Substitutions in a minibinder against a Scopulibacillus DUF3907 protein

The target was a DUF3907 family protein from Scopulibacillus.

Target sequence: MDTPHDKRVDGVKRILQHVSSVLENYLEETTVSMLIEEKNDVEKKDYQAVLSSIRRLSVHVEDSIDLCDRLSRSAYLSEAAKNKAFKKLYVHCVEAFYNPKNDAWKENSRASYSNKMGIEFNRPVGGSLIELMKTISPDFDKLREELEIYEHQF

Starting binder sequence: SRLTLRERLRQALRDVNIRDPEFRRRIERYLDRHDDDDDDDEETIRFLRSEYESGNSSVNSDVEDILLVLEIQDEI

Structure prediction before any mutation:
């Protein structure tokens, strides 16, 4: 009973679980004051916006893990419903990472060519934020590869 | 979209193979009874909640699958 969709759900879930762990640990350990100490020529409100966007992404990742779990339990869904679920995963994770609603960063479309992180901050932030995004960017690149086929489905 | 929850439920059933045969019969009867002019989202919520609260494990699983499909249909 293992279908290609079941294997994709498992793979996507594993990646999301890693991302969720990384994001939660970062948010638990990092304050605006620490970011200001790292680099004080970025305004407090800009750091607050970045952390808010990271927090929002973490929620999207957790909701997507829940969707993966529900899909794994749902043996009797049509192929059309499964395809729509994968589109929802793409939108909630991949688009949320590359195009956050608060505009705290933007997609760096040249990251795959230069081995840089997949996003570009709007302000010249310090190293801990850079390292965070470098850590999770490969995960989102892989999620995009797995899910982009569903981007344009109805 | 301005579809009622009842119409969305009807569409969702195309994507869920209901496991419990008596639940399938009850939900089909519910959908067949209602005139389109009298659609009430609250009545549909009450129907699904009632089935979930009174159902066995197979009905509960079927309701969860229906709710999942309704959620993934709800694209904004």

All structures and binding changes described here were predicted by computer, and none was measured.

The first variant combined N17F and E71D. The binder's loop residue Asn17 had packed against target Tyr76 and hydrogen-bonded with it through the backbone, while Glu71, in the fourth helix, had formed a salt bridge with target Arg70. The pair came out ahead in the prediction and became the parent sequence. Phe17 kept both interactions, and Asp71 retained the salt bridge while adding a backbone hydrogen bond to target Lys88. An aromatic partner for the tyrosine or the added bond could have helped.

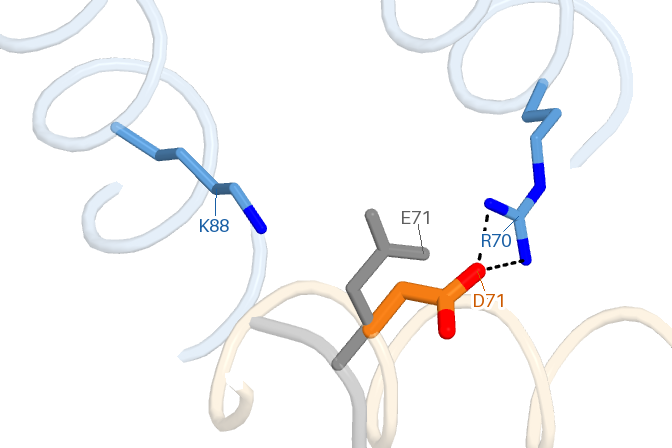
E71D beside target Arg70 and Lys88, with the old side chain in gray, the new in orange and target residues in blue. Only one of the repeated predictions is pictured each time, with dashes for its possible hydrogen bonds; a bond that most other predictions lack is treated as absent in the text.

R2P, near the binder's amino terminus, was tried with Q73L and D74A in the fourth helix. None of the original residues had a steady contact with the target. The variant ranked far lower and was dropped. It could not be placed reliably on the target, a result the contacts did not explain.

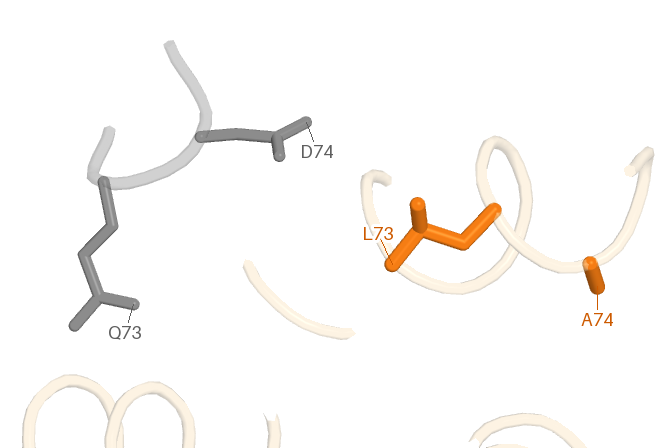
Q73L and D74A overlaid on the parent's pose, with no target residue close enough to draw.

The next variant carried R19E, Q73L and E75D. Binder Arg19 had rested on target Tyr76 from a loop, Glu75 had grazed target Lys88, and Gln73 had no lasting partner. These substitutions were computed to be strongly unfavorable. No dependable binding mode emerged; a negative charge beside the tyrosine ring was one possible cause.

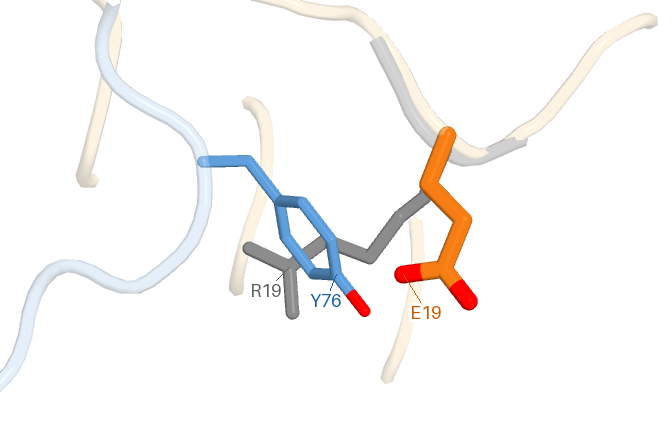
R19E overlaid on the parent's pose near target Tyr76.

D15Y, F17H and D65I followed. Asp15, in the binder's first helix, had hydrogen-bonded to target Ser78 and packed against it and Ala81. Phe17 had lain on target Tyr76, and Asp65, in the fourth helix, had bonded to target Ser74 and touched Leu77. The variant fell far behind in the prediction, and its placement was uncertain. Isoleucine cannot reproduce an aspartate's side-chain hydrogen bonds, and tyrosine may have been too bulky at position 15.

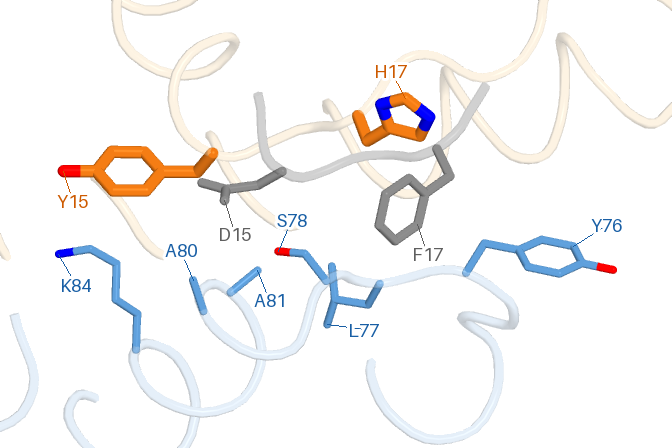
D15Y and F17H among target Tyr76, Leu77, Ser78, Ala81 and Lys84.

R19F, D65Y and L68E replaced the binder's arginine on target Tyr76, its aspartate at target Ser74, and a leucine packed against target Arg70 and Leu71. The combination was expected to reduce affinity and was not kept. Its complex was poorly defined, perhaps because a ring crowded the aspartate's site or a charge had entered a hydrophobic contact.

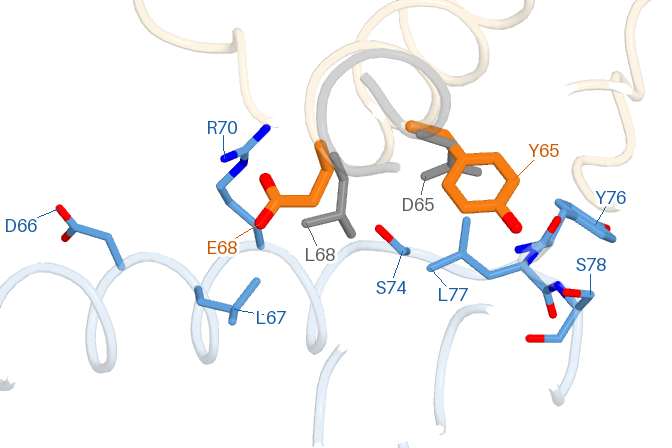
D65Y and L68E overlaid on the parent's pose near target Arg70, Ser74, Tyr76 and Leu77.

R19Q, L68I and I72F again altered binder Arg19 and Leu68, partners of target Tyr76 and Leu71 respectively, along with Ile72, which had packed on target Lys84 and Ala85. This variant ranked much lower, with no trustworthy pose. Although both fourth-helix positions stayed hydrophobic, different branching or added bulk may have spoiled their fit.

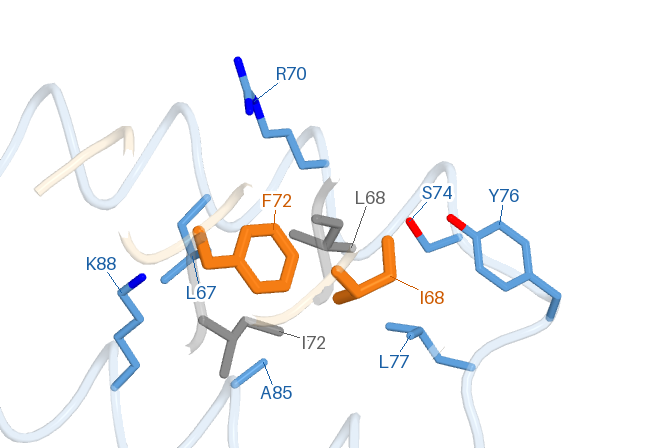
I72F and L68I near target Arg70, Leu77, Ala85 and Lys88.

D62L, D74A and E75D all lay in the binder's fourth helix. Neither aspartate had steadily touched the target, and Glu75 had only brushed target Lys88. Together they were expected to enhance affinity greatly, and all entered the parent sequence. Leu62 packed on target Tyr76, Asp75 formed a salt bridge with target Lys88, and Ala74 remained out of contact. Binder Ser61 also reached the tyrosine as Phe17 stopped packing on it, and Asp65 exchanged its bond to target Ser74 for bonds to the backbone of Ala75 and Tyr76. A better-enclosed tyrosine plausibly contributed, though no substitution was tested alone.

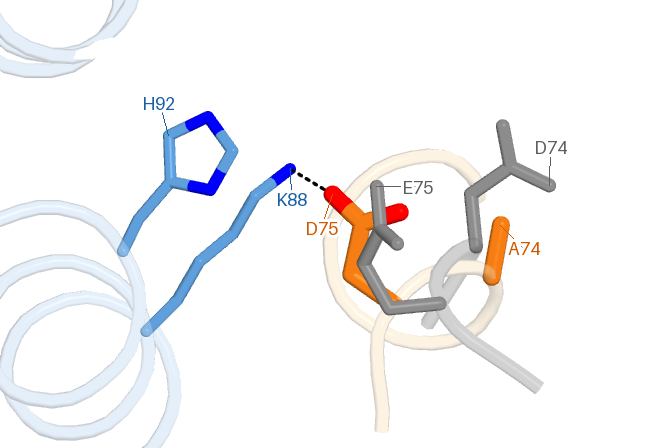
E75D and D74A near target Lys88 and His92.

S58L, Q73L and I76L came next. In the binder's fourth helix, Ser58 had just reached target Tyr76 and Gln73 had no stable contact; the terminal Ile76 had grazed target Lys84. The prediction put this variant ahead, making it the parent sequence. Leu58 packed on target Tyr76, Leu76 packed on target Lys87, and Leu73 lightly touched target Lys84. Leucine can cover both an aromatic ring and the hydrocarbon stem of lysine, which may explain the gain. With Q73L and D74A now both accepted, suspicion for the second variant's result shifted to R2P, although the background had changed.

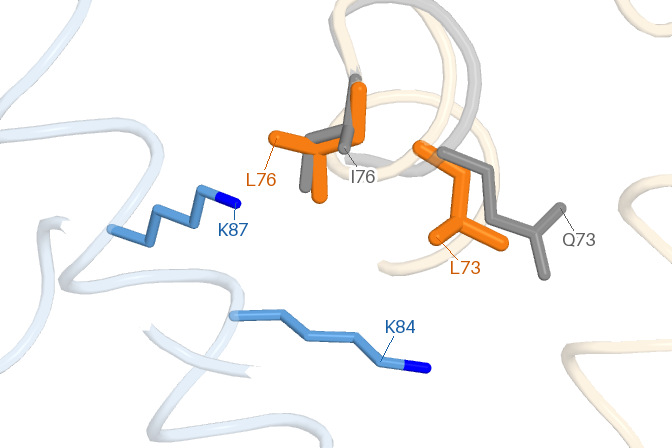
I76L and Q73L beside target Lys84 and Lys87.

D15N, D65T and I72G were then combined. By this stage binder Asp15 also formed a salt bridge with target Lys84, while Asp65 held the target's loop backbone and Ile72 covered target Lys84 and Ala85. The set was computed to be highly unfavorable, and the binder found no reliable position. Neutralizing both aspartates and removing the isoleucine side chain probably weakened several anchors at once.

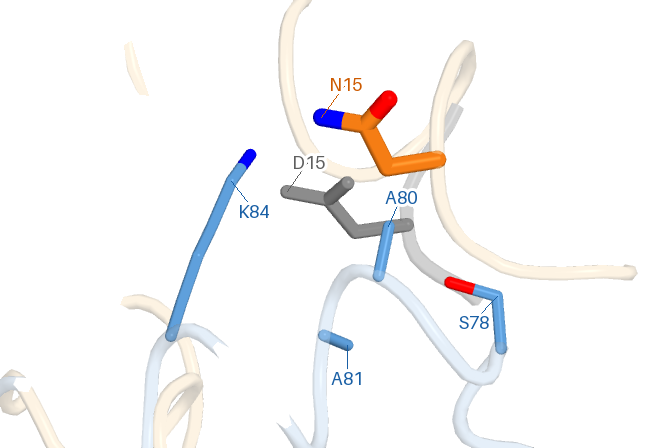
D15N overlaid on the parent's pose near target Ser78, Ala81 and Lys84.

D15E, L67D and L68F changed the binder's partner for target Ser78 and Lys84, a leucine that skimmed target Arg70, and the leucine packed on target Arg70 and Leu71. The result ranked far below the parent sequence, with its docking unresolved. Glutamate preserved the charge at position 15, so its extra length, the new charge at 67 or the ring at 68 might have been responsible.

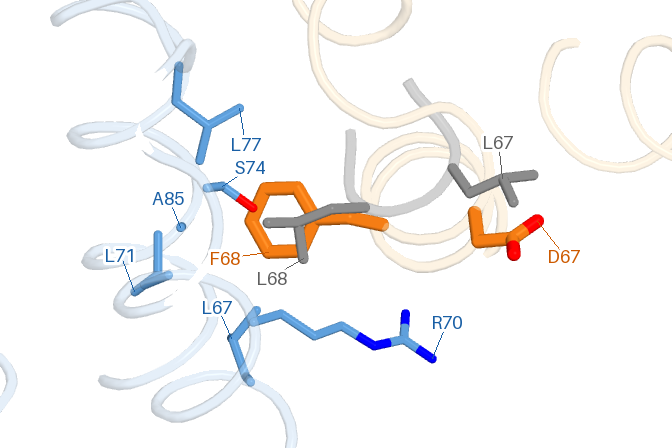
L68F and L67D near target Arg70, Leu71, Leu77 and Ala85.

L3M, in the binder's opening loop, and E64D, in its fourth helix, replaced residues without steady target contacts. The ranking was essentially unchanged, and the parent sequence was retained. Both new residues also stayed clear of the target, as might be expected of conservative changes outside the interface.

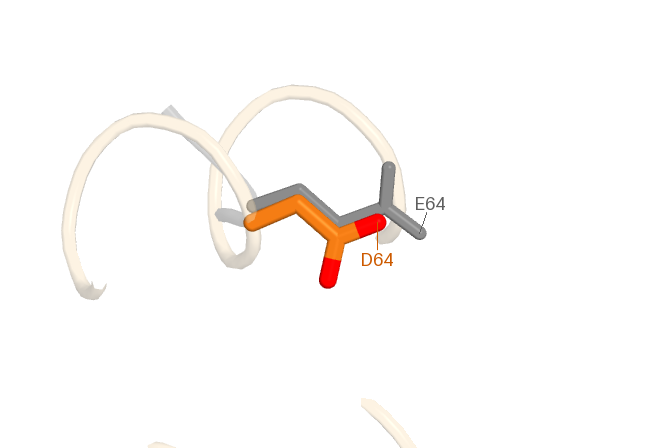
E64D, with no target residue near enough to show.

D65N, L67I and L76F affected the binder aspartate bonded to the backbone of target Ala75 and Tyr76, the leucine grazing target Arg70, and the leucine on target Lys87. They were expected to reduce affinity sharply, and no convincing complex was obtained. Asparagine resembles aspartate in size but is a weaker hydrogen-bond acceptor, so it may have held the loop less well.

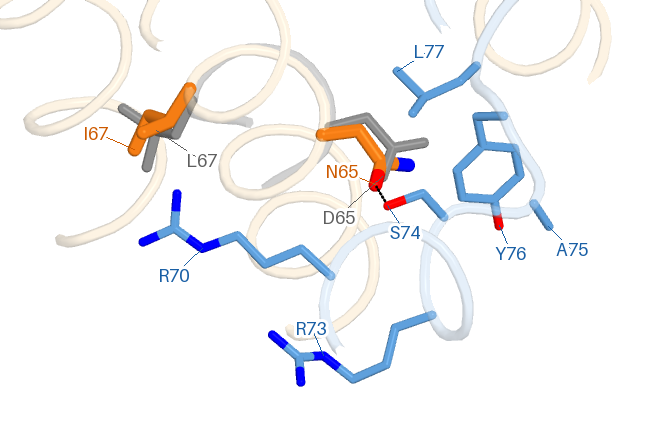
D65N and L67I near target Arg70, Ser74, Ala75, Tyr76 and Leu77.

Another variant joined D15H, L62S and D75W. Binder Asp15 had engaged target Ser78, Ala81 and Lys84, and Leu62 had packed on target Tyr76, whereas Asp75 no longer held a steady contact. It came out far behind in the prediction. The binder shifted, and His15 kept hydrogen bonds to Ser78 but lacked the salt bridge. Binder residues 16, 58 and 62 all lost their packing on Tyr76, and Asp65 lost its bond to target Ala75. Trp75 gained contacts with target Lys87, Lys88 and Val91, which apparently could not compensate.

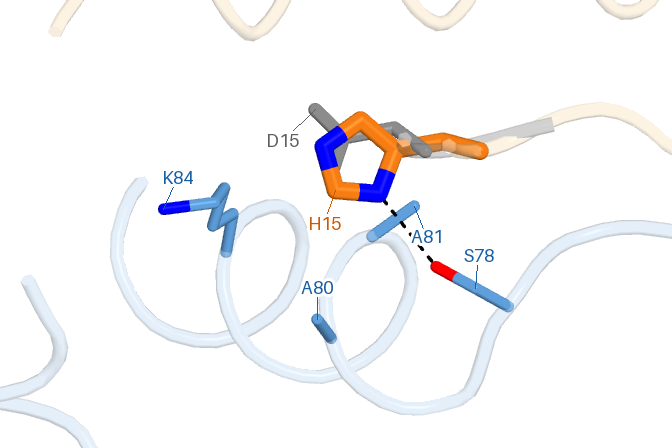
D15H beside target Ser78, Ala80, Ala81 and Lys84.

E42A and S50E altered the binder's third helix, where neither residue had a persistent target contact. The variant ranked about level with the parent sequence and was not adopted. Neither replacement engaged the target, which probably accounts for the small effect.

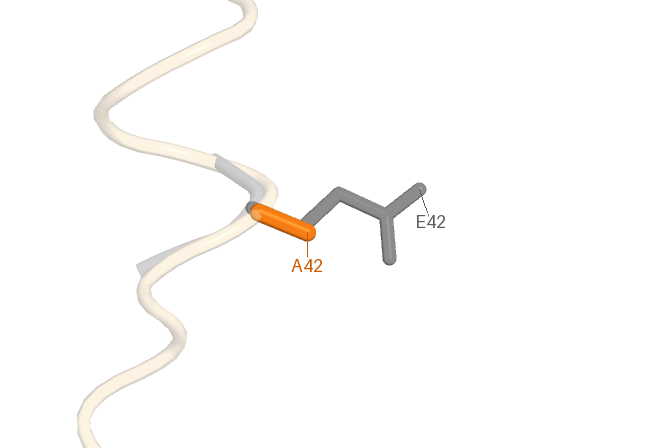
E42A, with no target residue within drawing range.

R19N and L76F replaced binder residues that packed on target Tyr76 and Lys87, respectively. Predicted affinity hardly changed, so the parent sequence stood. Asn19 still packed on the tyrosine, while Phe76 only brushed the lysine. Arginine thus seemed dispensable at position 19, and the tolerance of L76F pointed to D65N or L67I as the cause of the earlier loss.

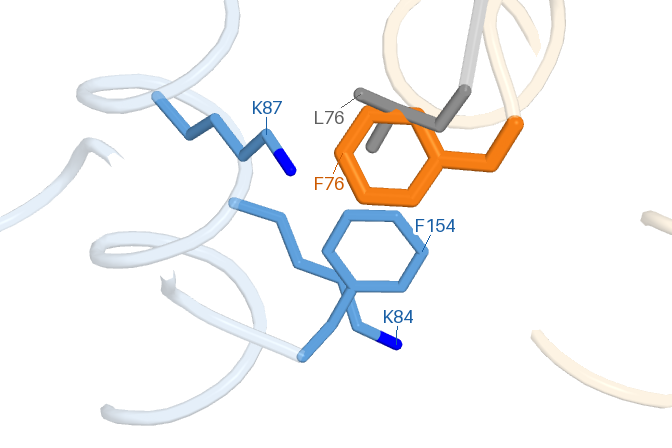
L76F near target Lys84, Lys87 and Phe154.

D15F, D65F and I72M replaced the binder aspartates bonded to target Ser78 and to the Ala75–Tyr76 backbone, together with the isoleucine on target Lys84 and Ala85. The computed effect was strongly unfavorable, leaving the binding mode undetermined. Phenylalanine offers neither charge nor side-chain hydrogen bonds, and so probably suited neither polar site.

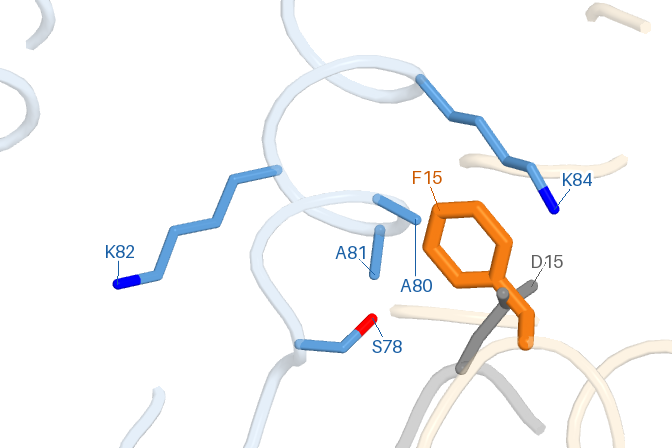
D15F overlaid on the parent's pose near target Ser78, Ala81 and Lys84.

R19F, I72M and L73D changed binder Arg19 on target Tyr76, Ile72 on target Lys84 and Ala85, and Leu73 at the edge of that lysine. This variant ranked far lower and had no well-supported pose. Flexible methionine may have fitted less snugly than isoleucine, but R19F had also appeared only in lower-ranked variants, so the cause remained open.

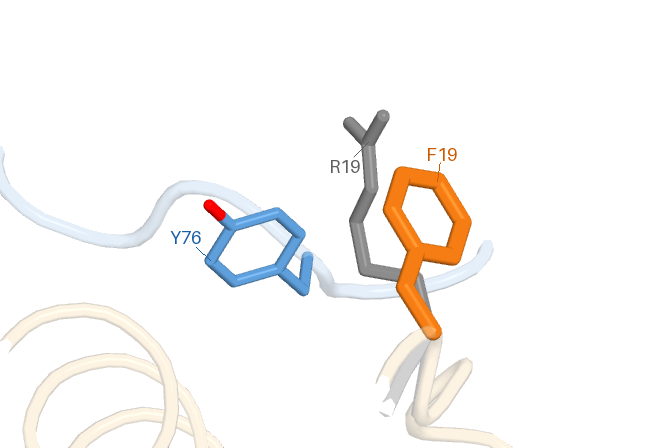
R19F overlaid on the parent's pose beside target Tyr76.

The best design overall carried N17F, S58L, D62L, E71D, Q73L, D74A, E75D and I76L. It ranked far above the starting binder, and its interface was predicted with confidence.

Final binder sequence: SRLTLRERLRQALRDVFIRDPEFRRRIERYLDRHDDDDDDDEETIRFLRSEYESGNSLVNSLVEDILLVLDILADL

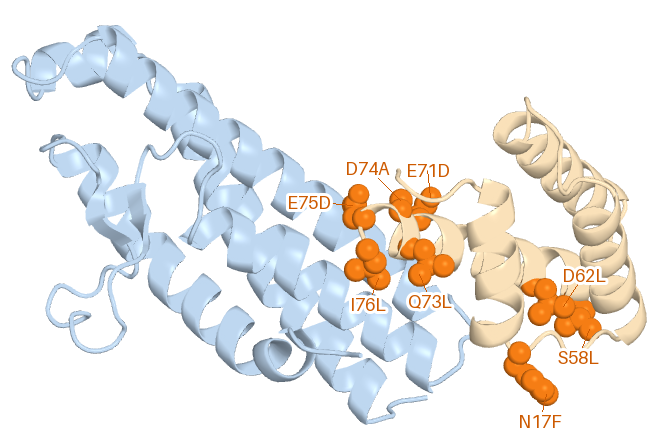
The final complex, with the target in pale blue, the binder in pale orange and side chains that differ from the start as orange spheres.

Taken together, the predictions favored enclosing target Tyr76, with leucines at binder positions 58 and 62, further packing from Val16 and Arg19 (or Asn19), and a backbone hydrogen bond from residue 17. They favored aspartate at position 15, facing target Ser78 and Lys84, and at 65, facing the target's loop backbone. Along the target's helices, they favored binder Leu68 against Arg70 and Leu71, an acidic residue at 71 for Arg70, Ile72 against Lys84 and Ala85, and a hydrophobic residue at 76 near Lys87. The changes to avoid were replacing Asp15 or Asp65, reshaping Leu68 or Ile72, and uncovering the tyrosine. Every variant that did so ranked lower, although each carried several substitutions and the evidence for any single position was therefore indirect.